A binder for this site on a Paenibacillaceae VOC family protein has to cover hydrophobic side chains spread over strands, a helix and nearby loops, while also accommodating charged residues and exposed backbone groups. The starting point was a helical minibinder of 66 residues. All structures and outcomes here were computed, and none was measured in an experiment.

Target sequence: MSAEVMEFTFHHIGLACKSLAAEIKTHESLGYVVEGAPFHDPIQQINGIFIVHGPMRIELIEPAGDHSPVLNILARGIKMYHQCFECLDIHKSISDLEAQGAHTIVEPTPAVAFGGRPISFLMLRTRLIVELIQR

Starting binder sequence: MDIEEAERAIERYEKKIEELDEDDLDEILEINKRAREYVKEHGPSEEILELLRRARNLIFMYQALR

Modelled complex:
């Protein structure tokens, strides 16, 4: 880690799955371990849990309702679909990324997964979707 | 913002979700932006929140299908 304070620190990759339990078991075979407790977000209609292996953190996400955004992702056979970074000041980070051609998709909003810390989603100029968490 | 017009555009894009091009994405991103601005100015409603959900789904699926 550099001696400078990093504006963005990698946090996790989001992985859509049909079942948290099945995906945990599969990833444990690769050396991942569960980090923390499972969580439920009734607004987004998902259940989630984090797993870790060295520097890698994955947010496993399964649908929990008929309007879950994960349902469409799963229907297309897609699993890993976003990266997430912690940032020092989420509003400044959004402004900086927009100046580089990013588009905000979701305004900062509290997230259950992070104890109410605000999150945001943006599409970068190259069409990659990233999630930001306020540090 | 003309919410009915935006809803008709989103419906058309949903019908061609696997064939969206960059011009389509640009309009969807603009609809998302205008809807977010609408919420900041007028507060949420069931109608505008549903429009936001649909637009966001298209944006996520654009990346995912590419």
């Amino acid at each position: 880690m550099s001696a400078e304070v990093m504006e963005f620190t990698f946090h996790h990759i989001g992985l859509a799955c049909k079942s948290l339990a099945a995906e945990i078991k599969t990833h444990e075979s690769l050396g991942y371990v569960v980090e923390g407790a499972p969580f439920h977000d009734p607004i987004q209609q998902i259940n989630g849990i984090f797993i870790v292996h060295g520097p890698m953190r994955i947010e496993l996400i399964e649908p929990a309702g008929d309007h879950s955004p994960v349902l469409n992702i799963l229907a297309r056979g897609i699993k890993m679909y976003h990266q997430c970074f912690e940032c020092l000041d989420i509003h400044k980070s959004i402004s900086d990324l927009e100046a580089q051609g990013a588009h905000t998709i979701v305004e900062p909003t509290p997230a259950v997964a992070f104890g109410g810390r605000p999150i945001s989603f943006l599409m970068l100029r190259t069409r990659l979707i990233v999630e930001l968490i306020q540090r | 913002m003309d919410i009915e017009e935006a809803e008709r555009a989103i419906e058309r894009y949903e019908k061609k979700i696997e064939e969206l091009d960059e011009d389509d994405l640009d309009e969807i991103l603009e609809i998302n932006k205008r809807a977010r601005e609408y919420v900041k100015e007028h507060g949420p409603s069931e109608e505008i929140l549903e429009l936001l959900r649909r637009a966001r789904n298209l944006i996520f699926m654009y990346q995912a299908l590419r």

In the starting model, the binder's second helix ran along target residues His103 to Glu107. Its third helix lay across the hydrophobic surface around target Tyr81, Ile105 and Ile129. Target Arg76, Glu107 and Arg127 formed salt bridges with the binder.

The first candidate, F60P with Y62N and A64R, was predicted to bind far more weakly than the start. All three positions lay in the third helix. Binder Phe60 had packed against target Tyr81, Ile105, Phe121 and Ile129, Ala64 had rested on target Ile78, and Tyr62 had been peripheral. No reliable pose emerged. Proline removes the aromatic ring and a helical hydrogen bond, making it a plausible culprit, though the mutations were not separated.

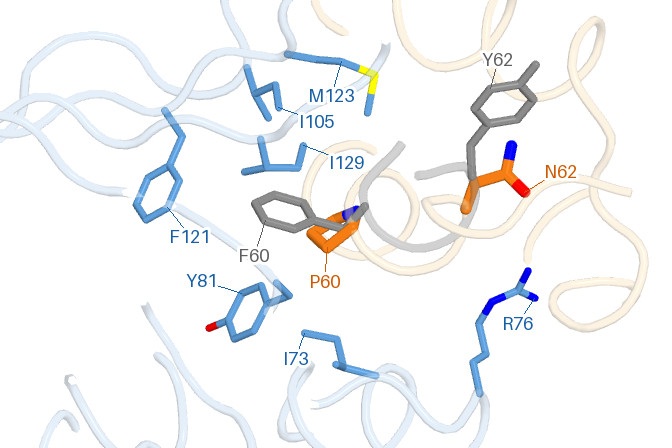
F60P and Y62N near target Tyr81, Phe121 and Met123, with old side chains gray, new ones orange and target residues blue. In every panel, a dashed line is a polar contact in that particular model; the text goes by what most predictions agree on, which may be fewer bonds.

L29S, R36T and R56F together were predicted to bind much worse. In the binder's second helix, Leu29 had covered target His103, while Arg36 had paired with target Glu107 and hydrogen-bonded to the Thr104 backbone. Binder Arg56, in the third helix, had bonded to the target's Ile105 backbone. The model could not place this variant with confidence, perhaps because several attachments to one strand changed at once.

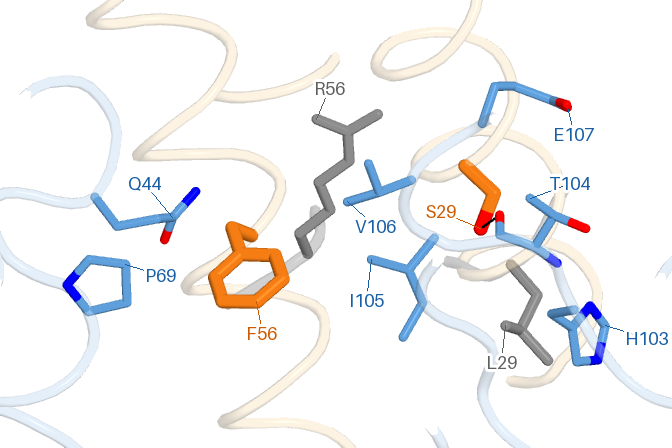
R56F and L29S beside target His103, Ile105 and Val106.

With R36Y and I59L, predicted binding was about unchanged. Binder Tyr36 gave up the salt bridge to target Glu107 but packed on Val106 and Glu107 and bonded to the latter's backbone. Binder Leu59, in the third helix, met target Ile105 and Met123 just as isoleucine had. The new contacts may have offset the lost ones, and the start remained the running best.

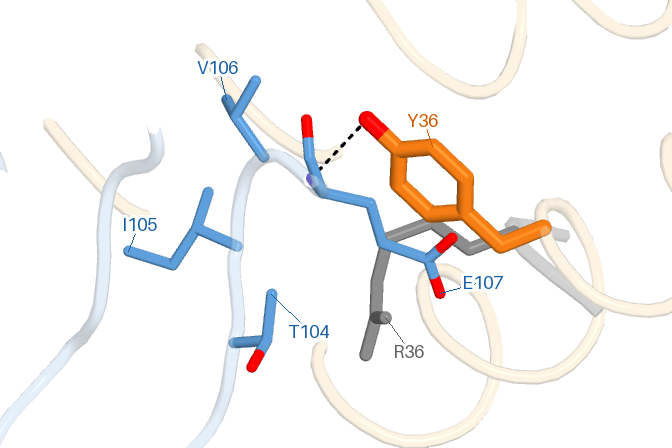
R36Y beside target Thr104, Val106 and Glu107.

Predicted binding fell sharply for L29S, F60Y and M61S, and no dependable pose was found. Binder Met61 had lain against Asn72, Ile73 and Arg76 on the target's helix. The two serines offered little nonpolar surface, and tyrosine brought a hydroxyl to a largely hydrophobic spot. Any of these could have mattered.

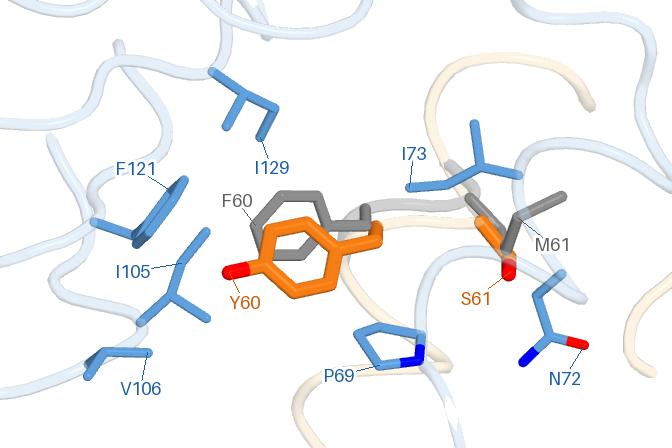
F60Y and M61S near target Asn72, Ile73, Phe121 and Ile129.

The candidate carrying E22N, L25E and Q63H was also predicted to bind far worse. Early in the binder's second helix, Glu22 had paired with target Arg127, and Leu25 had packed on Met123 and Arg127. Binder Gln63 had bonded to the target backbone at Tyr81 and Ile129. Without a trustworthy pose, the cost of removing a charge pair and putting a carboxylate beside methionine could only be inferred.

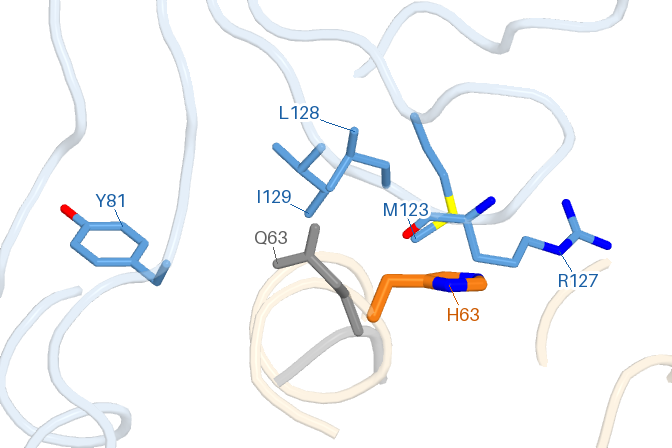
Q63H, laid onto the earlier design's pose, near target Tyr81, Leu128 and Ile129.

L25Q, R56A and I59M gave a large drop in predicted binding, again with no settled pose. Binder residues 25 and 59 had both touched target Met123, and residues 56 and 59 had both touched Ile105. A polar glutamine, a short alanine and a flexible methionine may together have left this patch poorly covered.

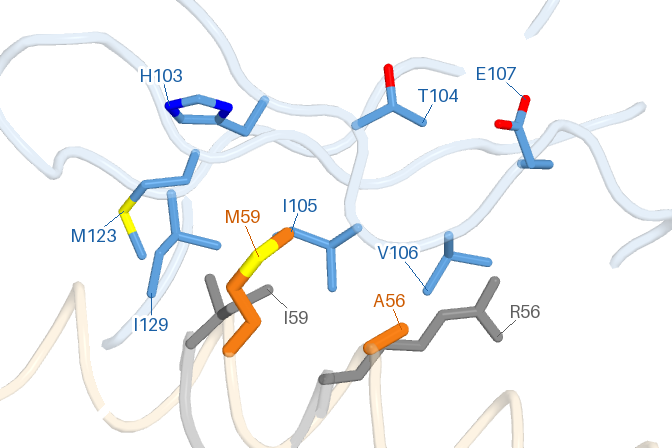
R56A and I59M near target Ile105, Val106 and Met123.

L25V with I59L was predicted to bind more tightly and became the running best. The smaller binder Val25 kept target Arg127 but lost Met123, which binder Leu29 now reached. Leu59 retained both target Ile105 and Met123. These nonpolar swaps may have let the helices settle better, though the contacts did not clearly explain the gain.

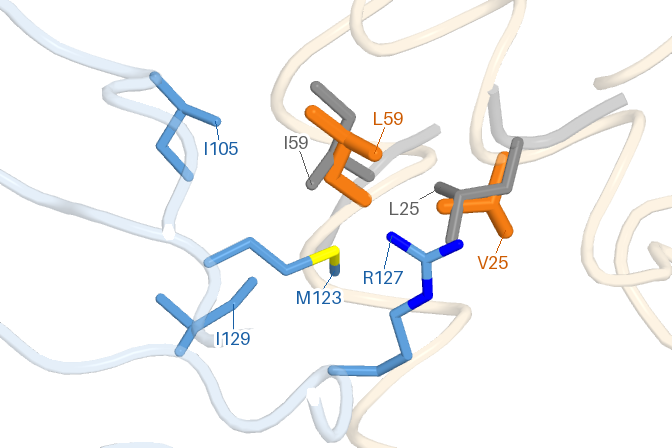
I59L and L25V near target Ile105, Met123 and Arg127.

Adding I17Y and R56L made no appreciable difference to predicted binding, so neither was kept. In a binder loop, Ile17 had only grazed target Arg76, whereas tyrosine packed against it and formed a hydrogen bond. Binder Leu56 lost the backbone bond to target Ile105 but packed on Ile105 and Val106. Arginine was thus replaceable here, at least in this pairing.

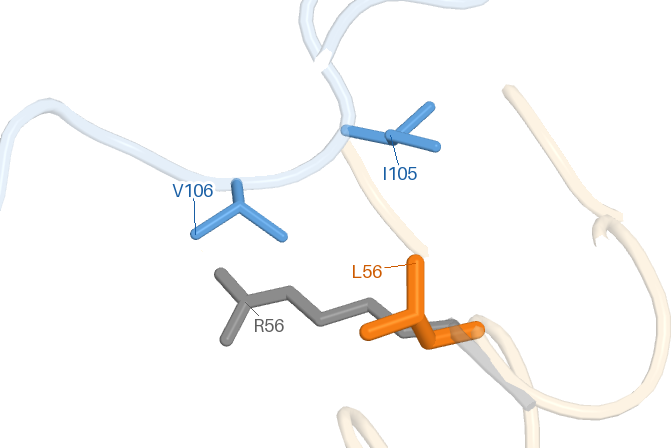
R56L against target Ile105 and Val106.

K40F, Y62L and L65F were predicted to bind much more weakly. Binder Lys40, in the second helix, had formed a salt bridge with target Glu107, and phenylalanine found no lasting partner. In the third helix, residue 62 lost its packing on target Arg127 and residue 65 nearly left Arg76. Hydrophobic replacements apparently did little for these charged margins.

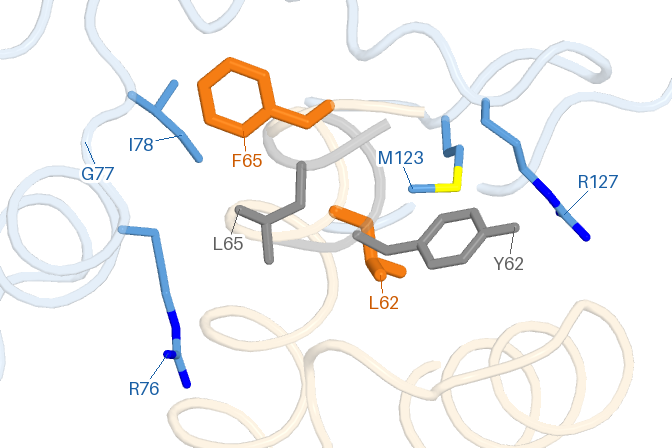
L65F and Y62L near target Arg76, Met123 and Arg127.

The combination of E18D, N57D and M61L was predicted to bind better, and it was carried forward. Binder Asp18, in the loop, kept the salt bridge to target Arg76. In the third helix, Asp57 kept the hydrogen bond to target Asn72, while Leu61 packed on Asn72 alone. Contacts were lost overall, so they left the improvement unexplained.

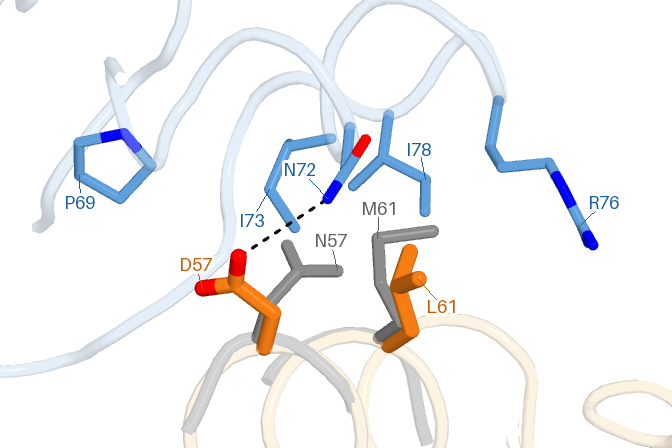
M61L and N57D near target Asn72, Ile73 and Arg76.

I17M, Q63S and R66N improved predicted binding further, giving a new running best. Binder Met17 packed on target Arg76. Ser63 bonded to the target backbone at Arg127 and Ile129, where glutamine had used Tyr81 and Ile129. The terminal residue 66 had no persistent contact before or after. Binder Phe60 also reached target Pro69, so the short serine may have allowed closer seating, although no mutation could be credited alone.

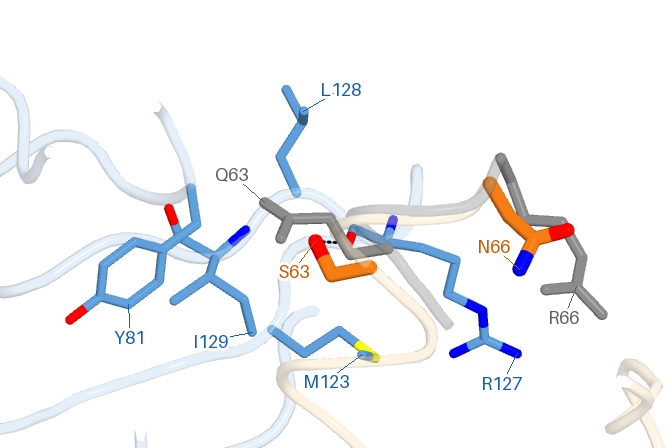
Q63S and R66N, shown with target Tyr81, Arg127 and Ile129.

For F60L with S63M, the prediction was far weaker binding. Binder Leu60 kept target Tyr81 and Ile129 but lost Pro69 and Phe121. Met63 packed more widely than serine but lacked both backbone hydrogen bonds. Extra nonpolar contact at one position seemingly could not repay these losses.

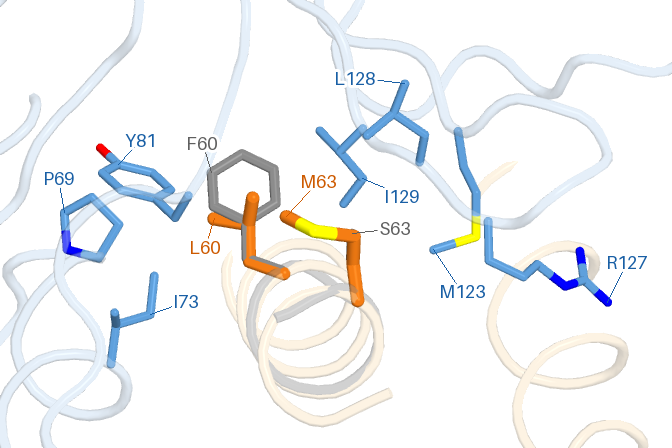
F60L and S63M near target Pro69, Tyr81, Arg127 and Ile129.

R53M, L61F and Y62M, all in the third helix, were predicted to bind much worse. Binder Arg53 had been hydrogen-bonding to target His67, and Tyr62 had packed on target Arg127. Neither methionine held a contact. Binder Phe61 touched target Asn72 and Arg76, as leucine did in the running best, so its added bulk brought no new partner.

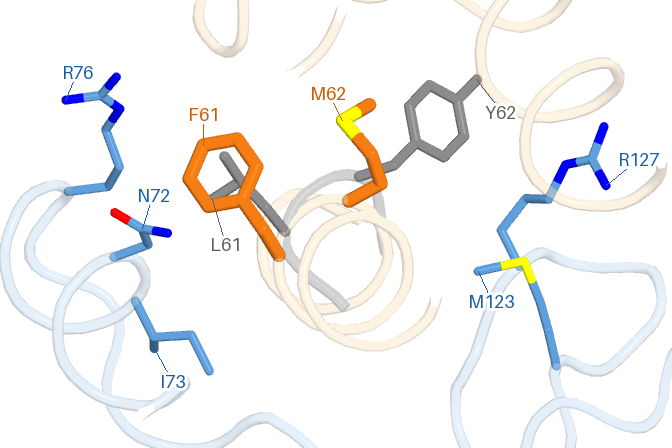
L61F and Y62M near target Asn72, Arg76 and Arg127.

A steep loss of predicted binding followed L59P and L61W. Binder Pro59 kept target Ile105 but lost Met123, and probably strained the helix. Trp61 reached only the same partners as leucine. As in the previous candidate, binder Met17 left target Arg76 and Phe60 left Pro69, hinting that a large ring at 61 shifts the fit.

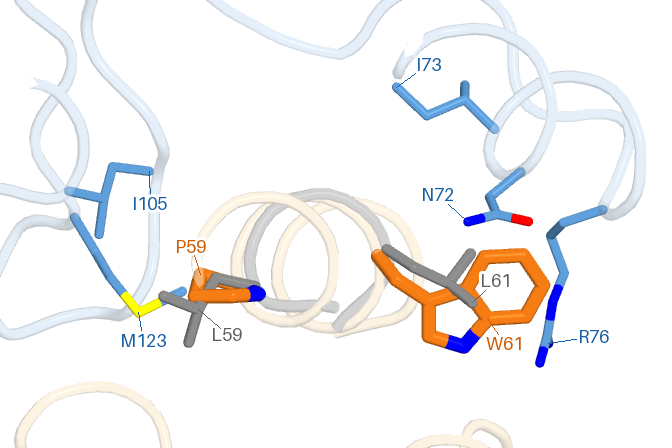
L59P and L61W near target Asn72, Arg76, Ile105 and Met123.

The pair R56Y and A64K was predicted to bind far less tightly. Binder Arg56 had by now been bonding to target Gln44 and packing on Pro69. Tyrosine lost both and touched target Phe121, which binder Phe60 no longer reached. Binder Lys64 added packing and a backbone bond at target Tyr81. The larger residues may have displaced Phe60 despite their own new contacts.

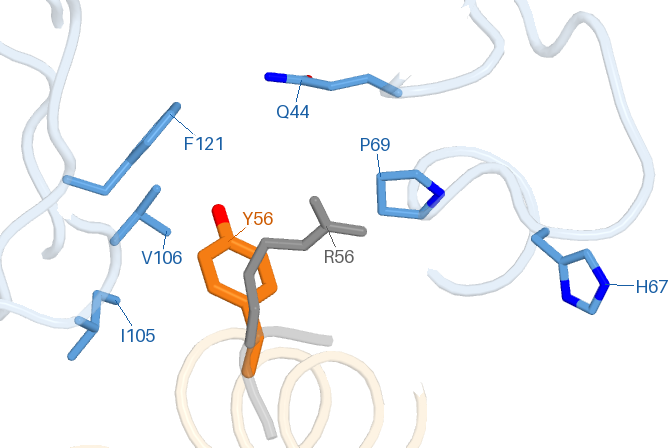
R56Y near target Gln44, Pro69, Val106 and Phe121.

N32W with F60I was predicted to bind worse. Binder Trp32, in the second helix, preserved the backbone bond to target Ile105 and packed more broadly, but neighboring Arg36 lost target Thr104. Binder Ile60 touched only target Tyr81, suggesting that a branched aliphatic chain could not span the space the ring had filled.

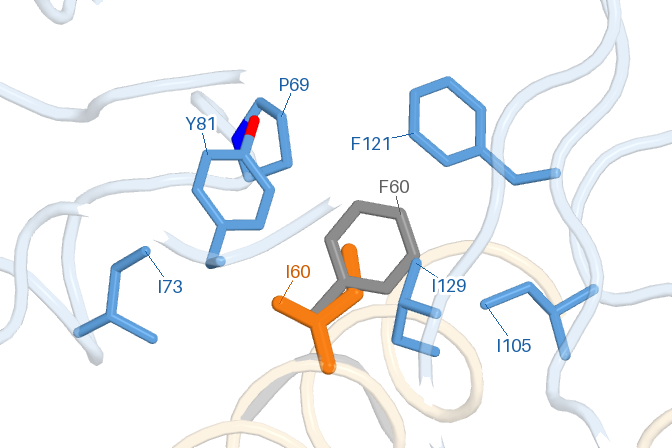
F60I among target Pro69, Tyr81, Phe121 and Ile129.

Predicted binding was much weaker with D18S and A64G. Binder Ser18 could not form the salt bridge to target Arg76, and Gly64 scarcely met target Ile78. Glycine also tends to destabilize helices, so the loss could have reflected charge, packing or both.

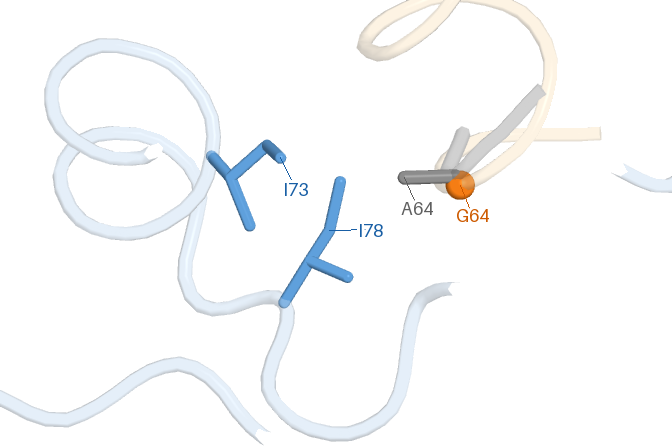
A64G near target Ile73 and Ile78.

M17L, D57N and F60L were predicted to bind more weakly. Binder Leu17 only brushed target Arg76, while Asn57 gained a backbone bond to target His67 and packing on Pro69. Binder Leu60 held target Pro69 and Ile129 but lost Tyr81 and Phe121, again covering less than phenylalanine.

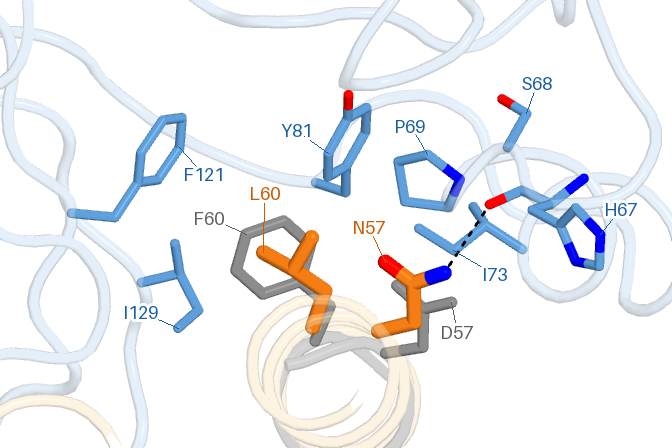
F60L and D57N near target His67, Pro69, Tyr81 and Phe121.

The overall best design carried I17M, E18D, L25V, N57D, I59L, M61L, Q63S and R66N. It had a confidently modelled interface and was predicted to bind far better than the start.

Final binder sequence: MDIEEAERAIERYEKKMDELDEDDVDEILEINKRAREYVKEHGPSEEILELLRRARDLLFLYSALN

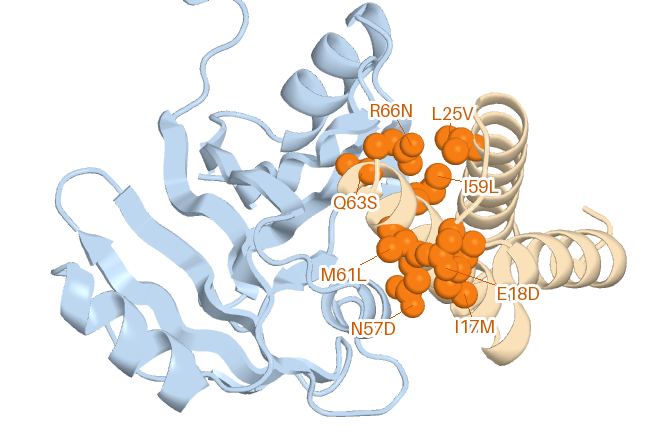
The whole final complex, with the target pale blue, the binder pale orange and side chains that differ from the start as orange spheres.

For this target, the predictions favor a hydrophobic center built on binder Phe60, spanning target Pro69, Tyr81, Phe121 and Ile129. Every candidate that replaced it fared worse, though always alongside other mutations. Around it they favor modest nonpolar side chains: valine at binder position 25, leucine at 29, 59 and 61, and alanine at 64. Serine at 63 and asparagine at 32 suit the target's exposed backbone.

At the margins, the predictions favor binder acids at 18, 22 and 26 facing target Arg76 and Arg127, with Met17 and Tyr62 packing on those arginines. They also favor binder Lys40 near target Glu107 and Arg53 near His67. Arginine served at binder positions 36 and 56, although tyrosine and leucine, respectively, were tolerated in particular pairings. They argue against proline or glycine in the third helix, large rings at 61, polar residues at 25 or 29, and giving up salt bridges or backbone hydrogen bonds with nothing comparable in return.